Client: My target is arginine--tRNA ligase from the Terrabacteria group: MQYAHARICSILRKAAAEAGIEDWEALSPDELAAKLNLDDAKLELLTHESELALMKAIDGFTDLVAGAARDRAPFRLTHYAQDLAGLFHSFYTNCRVLGEEAELTKARLALVDAARINLAQTLGLLGVSAPAVM

The starting antibody Fv, with VH and VL each numbered sequentially, is: VH: QLQLQESGPGLVKPSETLTLTCTVSGGSIINSSYVWVWIRQPPGKGLEWIGHILYSIEADYNPSLKSRVTVSVDTSKNQFSLKLNSVAATDTALYYCARQPMPKKEDGDEIWGQGTLVTVSS VL: QSALTQPASVSGSPGQSITISCTGTSSDPQYIDDVSWYQQHPGKAPELMIYKDSKRPSGVSDRFSGSKSGNTASLTISGLQAEDEADYYCSSLIGLDTLVFGGGTKLTVL

Predicted structure:
Amino acid sequence: MQYAHARICSILRKAAAEAGIEDWEALSPDELAAKLNLDDAKLELLTHESELALMKAIDGFTDLVAGAARDRAPFRLTHYAQDLAGLFHSFYTNCRVLGEEAELTKARLALVDAARINLAQTLGLLGVSAPAVM
Amino acid sequence: QLQLQESGPGLVKPSETLTLTCTVSGGSIINSSYVWVWIRQPPGKGLEWIGHILYSIEADYNPSLKSRVTVSVDTSKNQFSLKLNSVAATDTALYYCARQPMPKKEDGDEIWGQGTLVTVSS
Amino acid sequence: QSALTQPASVSGSPGQSITISCTGTSSDPQYIDDVSWYQQHPGKAPELMIYKDSKRPSGVSDRFSGSKSGNTASLTISGLQAEDEADYYCSSLIGLDTLVFGGGTKLTVL
């Protein structure tokens, strides 16, 4: 899971480098996402079944965490992180992120960033650090 | 300079468990910038990734070997290890350990051991 | 069979350029990623020549270059020398946490 998180971070770093963002190597993932303007992405462009499945899993996170805390079942968070990584794998192999039309690339990068944040939050709840720069 | 050295038995009988150890010298295995890797190469054949481990004990494995393989870390000895269950003749190979950078590092600072040959034979 | 396909052998004369291909066996649009290339002389451990598709580690000659287009990565060696005769392996990350090697290519320098 830490390896998977680092892999997602490297995708954002590659996107920032290709976009010509100054000093991208020194920036955090949150700073990279801000400079890529991912907050204004047109998420309706995400229509592939692998994109929709990943989005649904991200949307379900808050309810999962509440249920796991209520039931004192932290193994649900470990299982969720594994499922999220599998869904990201399907998305990333089926949907070219970089080198598409600009608005689609931005929407797919927003999904990449959402998956990164969600995986980092999951790792934090499991008491494991989320390597961003390592 | 950091160096890696594989050690373990050169001969293992079929159906037994293979255990190999990689000793890290000239540097610490406790390092969040790197991942600790096992690769093998059957005689006259290509390279096969077995798996890797972080010093935090998180591991990932080749799906074709996952049911039989375990990788572990002993930080007090500065070592990481490979355990392969139920070996067969097809597990005869030269086994390498390596240190690879984590995916987000921008350098190619990768180090390999010299390899140790393991033969599976009755 | 490997998820990455390489030619079994390639050959060239001293001073020529050659290219070794590495092709993902899946039709998924982004199957291969973060491609590395390794050189292996007989009896030696593999040595990293290219990483992250096209970057060279410190100390690797600029005669070695890497590129990737679609599901095919390429290693190009310019100004061939006798010591370039070796086996060459590509590797790719598949998904988030799986690494796969190609079957290898024997380079002969005539």

Consultant: Nothing here comes from an assay; all structures and binding effects are computed predictions.

Client: Is binding worse or better with VL p.Leu96Lys?

Consultant: Far worse, by prediction. VL Leu96, in CDR-L3, nestles against target Ala4, Arg7, Ile8, Ala85 and Phe88. The lysine variant cannot be placed reliably, so its contacts are unknown, but a positive charge probably suits neither this largely nonpolar patch nor Arg7.

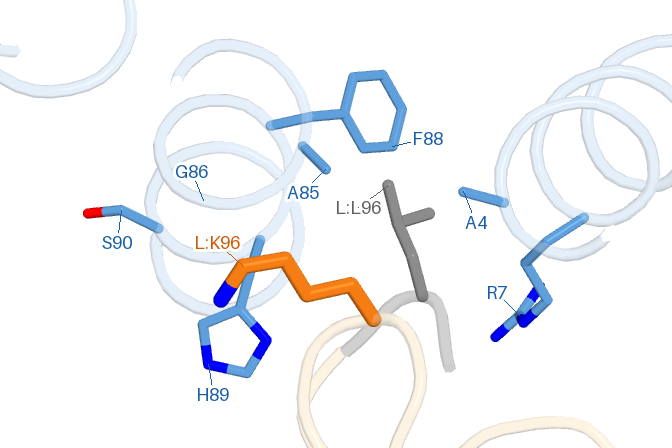
VL p.Leu96Lys laid onto the earlier pose, with the old side chain gray, the new one orange, and target residues including Arg7 and Phe88 blue. Only one of the repeated predictions is pictured each time, with dashes for its possible hydrogen bonds; some don't hold up in repeat predictions, and the text doesn't count them.

Client: I'm thinking about VL p.Asp33Trp. Worth it?

Consultant: Probably not; binding is predicted to fall. VL Asp33, in CDR-L1, forms a salt bridge with target Arg7 and a hydrogen bond to target Tyr92. Tryptophan makes neither and leans on target Arg96. The pose shifts, and neighboring VL Pro29 and Gln30 lose contacts too.

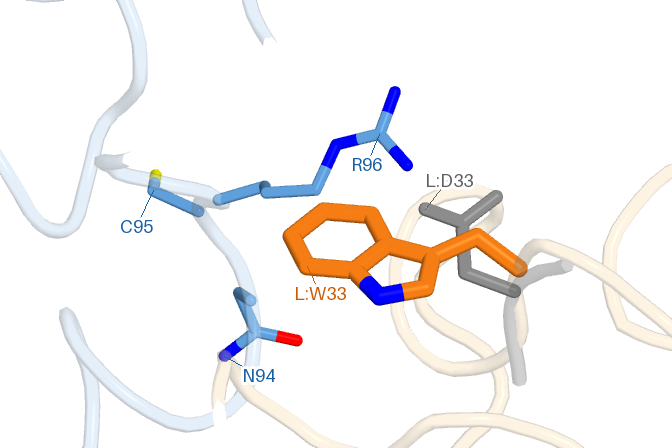
VL p.Asp33Trp by target Asn94, Cys95 and Arg96, with the old binder laid onto the new pose.

Client: Is VH p.Lys104Asp a stronger binder than the working design, or a weaker one?

Consultant: A stronger one in the predictions, so it becomes the working design. In CDR-H3, the lysine rests against target Ser10 and Met134, whereas aspartate meets target Ala6; both make a backbone hydrogen bond to target Arg13. Swapping positive for negative charge near that arginine plausibly helps. Contacts also change elsewhere, including a new salt bridge from VL Asp34 to target Lys14.

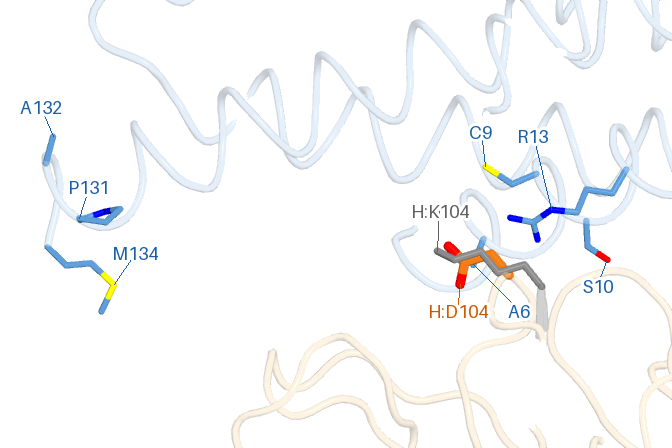
VH p.Lys104Asp with target Ala6, Ser10, Arg13 and Met134.

Client: Does VH p.Glu58Ile outperform this working design?

Consultant: No, it is predicted to underperform. VH Glu58, in CDR-H2, hydrogen-bonds to the backbone of target Met1, Gln2 and Tyr3, at the start of a helix. Isoleucine's side chain cannot accept hydrogen bonds and only grazes Met1 and Gln2. Some added VL packing apparently fails to compensate.

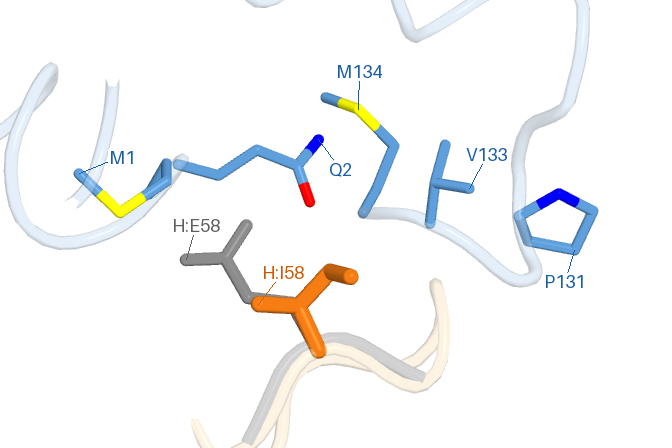
VH p.Glu58Ile by target Met1 and Gln2, with the old binder laid onto the new pose.

Client: With VL p.Tyr31Asp, would the complex be more or less stable?

Consultant: More stable, as modelled, and the mutation is carried forward. The CDR-L1 tyrosine lies against target Arg96, while aspartate forms a salt bridge with it. VL Pro29 also gains contact with target Cys95 and Arg96. These gains seem to outweigh losing the bridge between VL Asp34 and target Lys14.

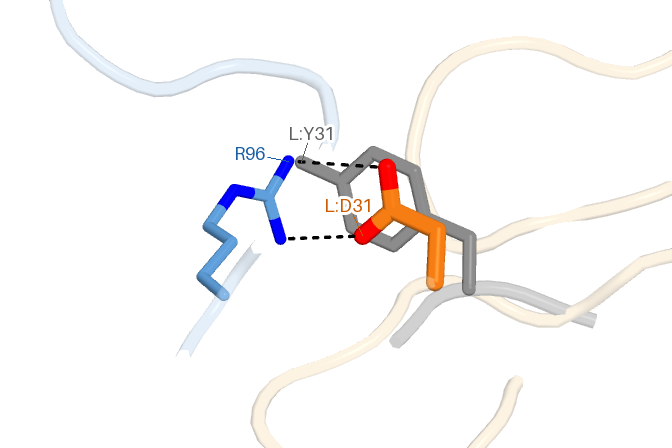
VL p.Tyr31Asp with target Arg96.

Client: What happens to affinity with VH p.Ile57Gly?

Consultant: Predicted affinity rises, so the glycine joins the working design. Neither residue at this CDR-H2 position touches the target steadily, and VL Asp97 loosens its contact with target Tyr3, so the contacts don't explain the gain. Glycine might let the loop bend more easily beside VH Glu58, but that is conjecture.

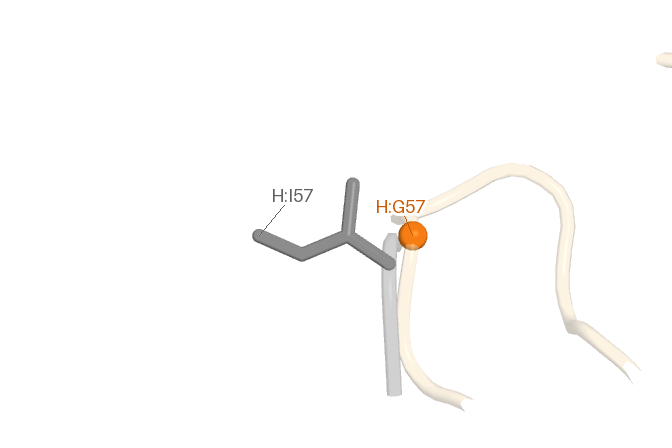
VH p.Ile57Gly, with no target residue close enough to draw.

Client: Does VL p.Asp97His make binding worse or better?

Consultant: Neither; computed binding is about the same, and the aspartate stays. VL Asp97, in CDR-L3, only brushes target Tyr3, while histidine settles against it. An added contact need not bring a net benefit.

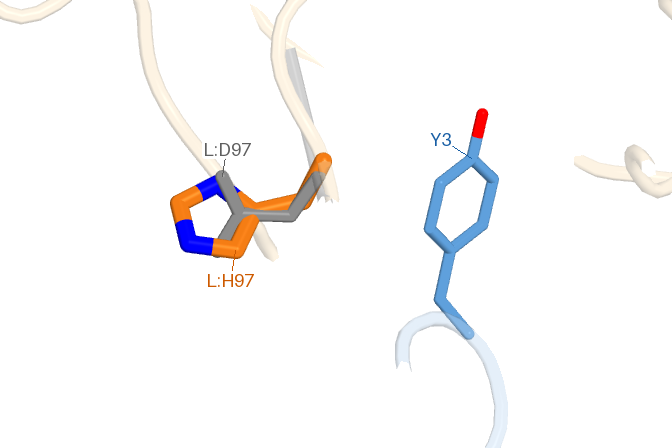
VL p.Asp97His with target Tyr3.

Client: Would VL p.Pro29Val be worth making?

Consultant: Probably not; weaker binding is expected. VL Pro29 sits against target Thr93, Asn94 and Arg96, with a backbone hydrogen bond to Arg96. Valine keeps most of this, trading Thr93 for Cys95, but VL Gln30 loses its hydrogen bond to the backbone of target Val97. Proline's rigid ring may hold CDR-L1 in the shape its neighbor needs.

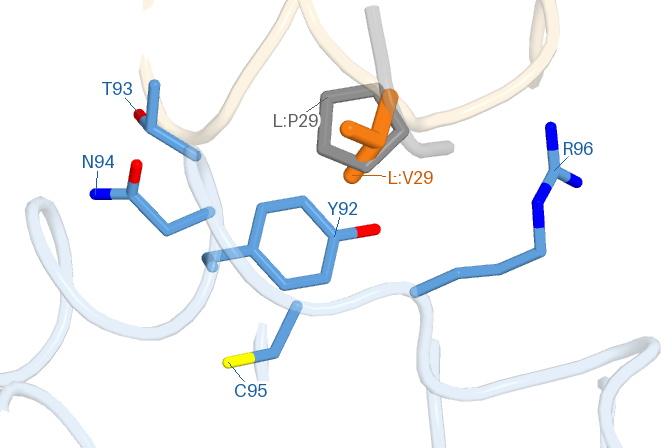
VL p.Pro29Val with target Tyr92 through Arg96.

Client: Which describes VL p.Leu96Arg: a stronger binder than the working design, or a weaker one?

Consultant: A weaker one, by prediction. VL Leu96 now fits against target Arg7, Phe88 and His89, whereas arginine merely skims His89 and Thr93. VH Val35 and Leu54 also lose contact with target Tyr3. As with lysine, a long, positive side chain seems a poor substitute for leucine's nonpolar bulk.

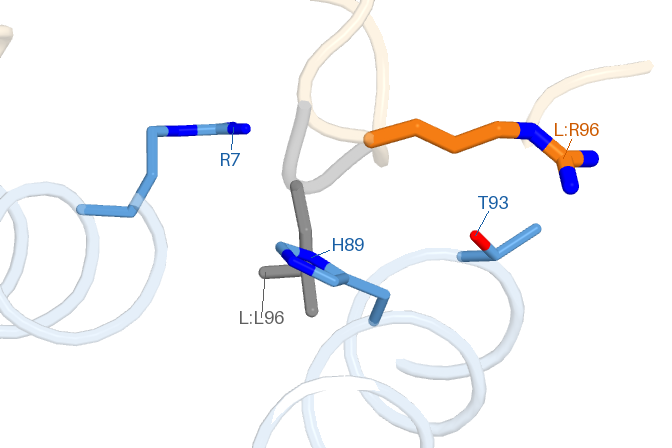
VL p.Leu96Arg by target Arg7, His89 and Thr93, with the old binder laid onto the new pose.

Client: Is it fair to say that VH p.Glu58Met outperforms the working design?

Consultant: No, its modelled binding is worse. Methionine keeps the packing against target Met1 and Gln2 and reaches Leu123, but the glutamate's hydrogen bonds to the target backbone disappear. Together with the isoleucine variant, this suggests that nonpolar contact cannot replace those bonds.

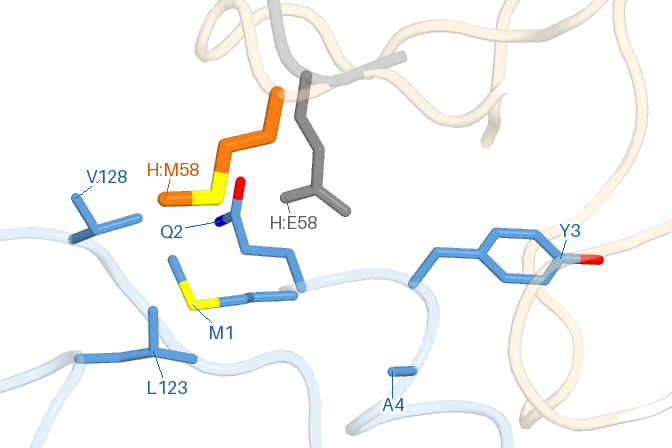
VH p.Glu58Met with target Met1, Gln2, Tyr3 and Leu123.

Client: If VH p.Asp104Ser went in, would the complex be more or less stable?

Consultant: Less stable, the predictions say. Both residues touch target Ala6, and serine even adds a backbone hydrogen bond to target Arg13 that the working design now lacks. The contacts alone don't account for the drop; losing the negative charge near Arg13 may.

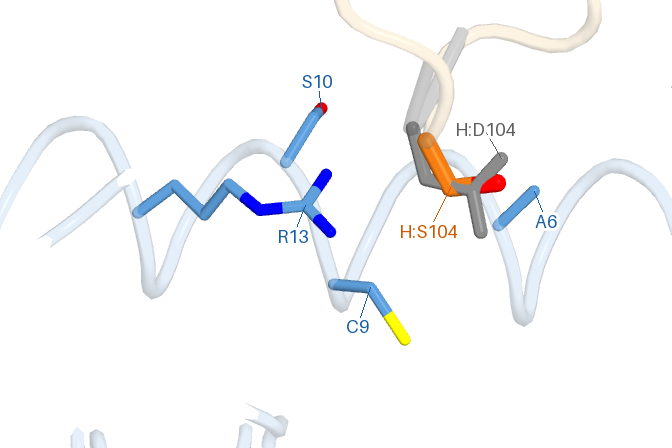
VH p.Asp104Ser with target Ala6, Cys9, Ser10 and Arg13.

Client: How does affinity respond to VH p.Asp104Trp?

Consultant: It is predicted to fall. Tryptophan gives up target Ala6 for Ala132, Val133 and Met134. VH Val35 and Leu54 come away from target Tyr3, and VH Glu106 loses its packing against target Arg13. The bulky ring probably disturbs the fit, besides removing the charge.

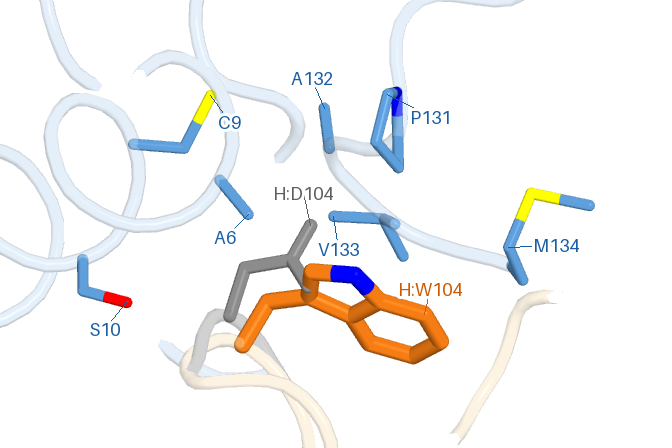
VH p.Asp104Trp with target Ala6, Ala132, Val133 and Met134.

Client: Is binding worse or better with VL p.Pro29Ile?

Consultant: Worse, as computed. Isoleucine retains only a glancing contact with target Thr93, losing proline's hold on Asn94 and Arg96. As with valine, the bond from VL Gln30 to target Val97 goes, which supports a role for proline in shaping the loop.

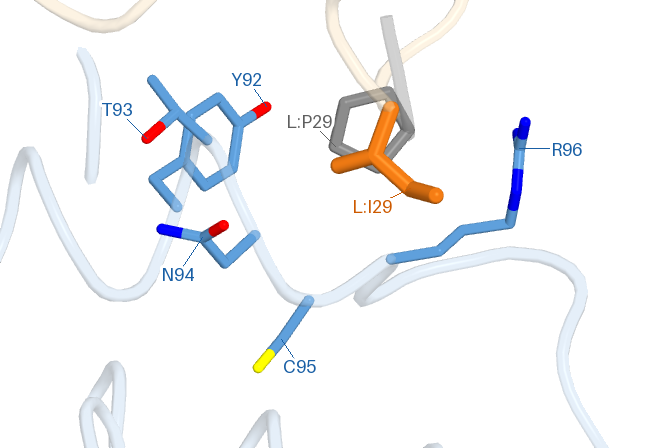
VL p.Pro29Ile with target Tyr92 through Arg96.

Client: I'm considering VL p.Gln30Tyr. Worth it?

Consultant: Probably not; a large loss of binding is predicted. VL Gln30 hydrogen-bonds to the backbone of target Tyr92, Cys95 and Val97. Tyrosine lies against Tyr92 and Thr93 without those bonds, and VL Pro29 loses its packing against target Arg96. Glutamine's flexible amide, both donor and acceptor, likely matches this backbone in a way the ring cannot.

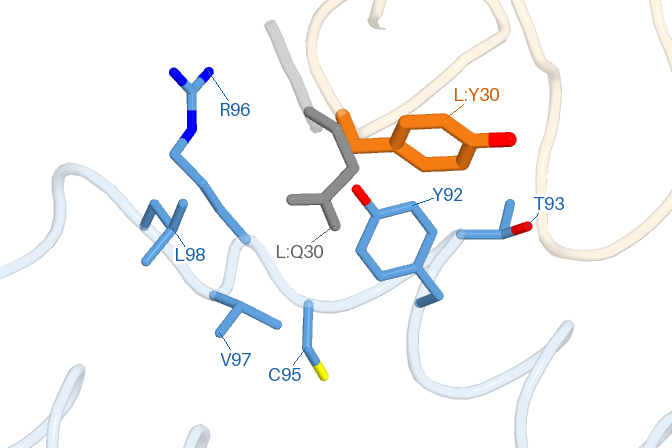
VL p.Gln30Tyr with target Tyr92, Thr93, Cys95 and Val97.

Client: Which design ranks best overall?

Consultant: The one carrying VH p.Ile57Gly/p.Lys104Asp and VL p.Tyr31Asp. It is predicted to bind far better than the start, with a confidently modelled interface. Its sequence is: VH: QLQLQESGPGLVKPSETLTLTCTVSGGSIINSSYVWVWIRQPPGKGLEWIGHILYSGEADYNPSLKSRVTVSVDTSKNQFSLKLNSVAATDTALYYCARQPMPDKEDGDEIWGQGTLVTVSS VL: QSALTQPASVSGSPGQSITISCTGTSSDPQDIDDVSWYQQHPGKAPELMIYKDSKRPSGVSDRFSGSKSGNTASLTISGLQAEDEADYYCSSLIGLDTLVFGGGTKLTVL

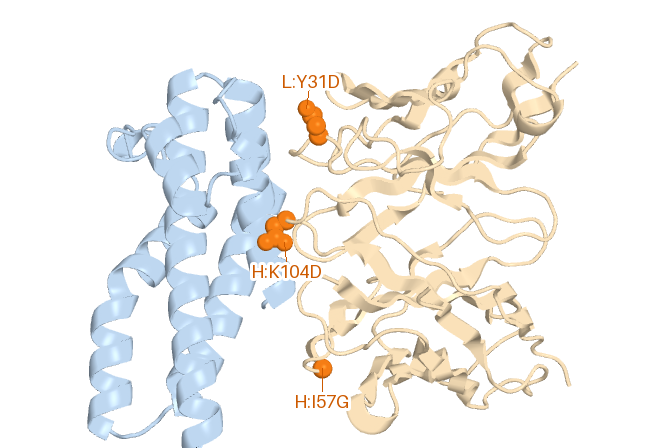
The whole final complex, with the target pale blue, the binder pale orange and the side chains that differ from the start as orange spheres.

Client: So what does this target want from a binder?

Consultant: The predictions favor acidic side chains facing its basic ones. In the best design, VL Asp31 pairs with target Arg96, VL Asp33 with target Arg7 and Lys14, and VH Glu106, which no variant changes, with target Arg13. Nearby, at VH position 104, aspartate ranks above lysine, serine and tryptophan.

They also favor VH Glu58 and VL Gln30 for hydrogen bonding to the target's backbone, and nonpolar VL Leu96 against target Arg7 and Phe88. VL Pro29 and VH Gly57 are preferred too, possibly for loop shape.

On the same evidence, avoid positive charge at VL 96 or VH 104, nonpolar replacements for VH Glu58, branched side chains at VL 29, and large aromatic rings at VL 30, VL 33 or VH 104.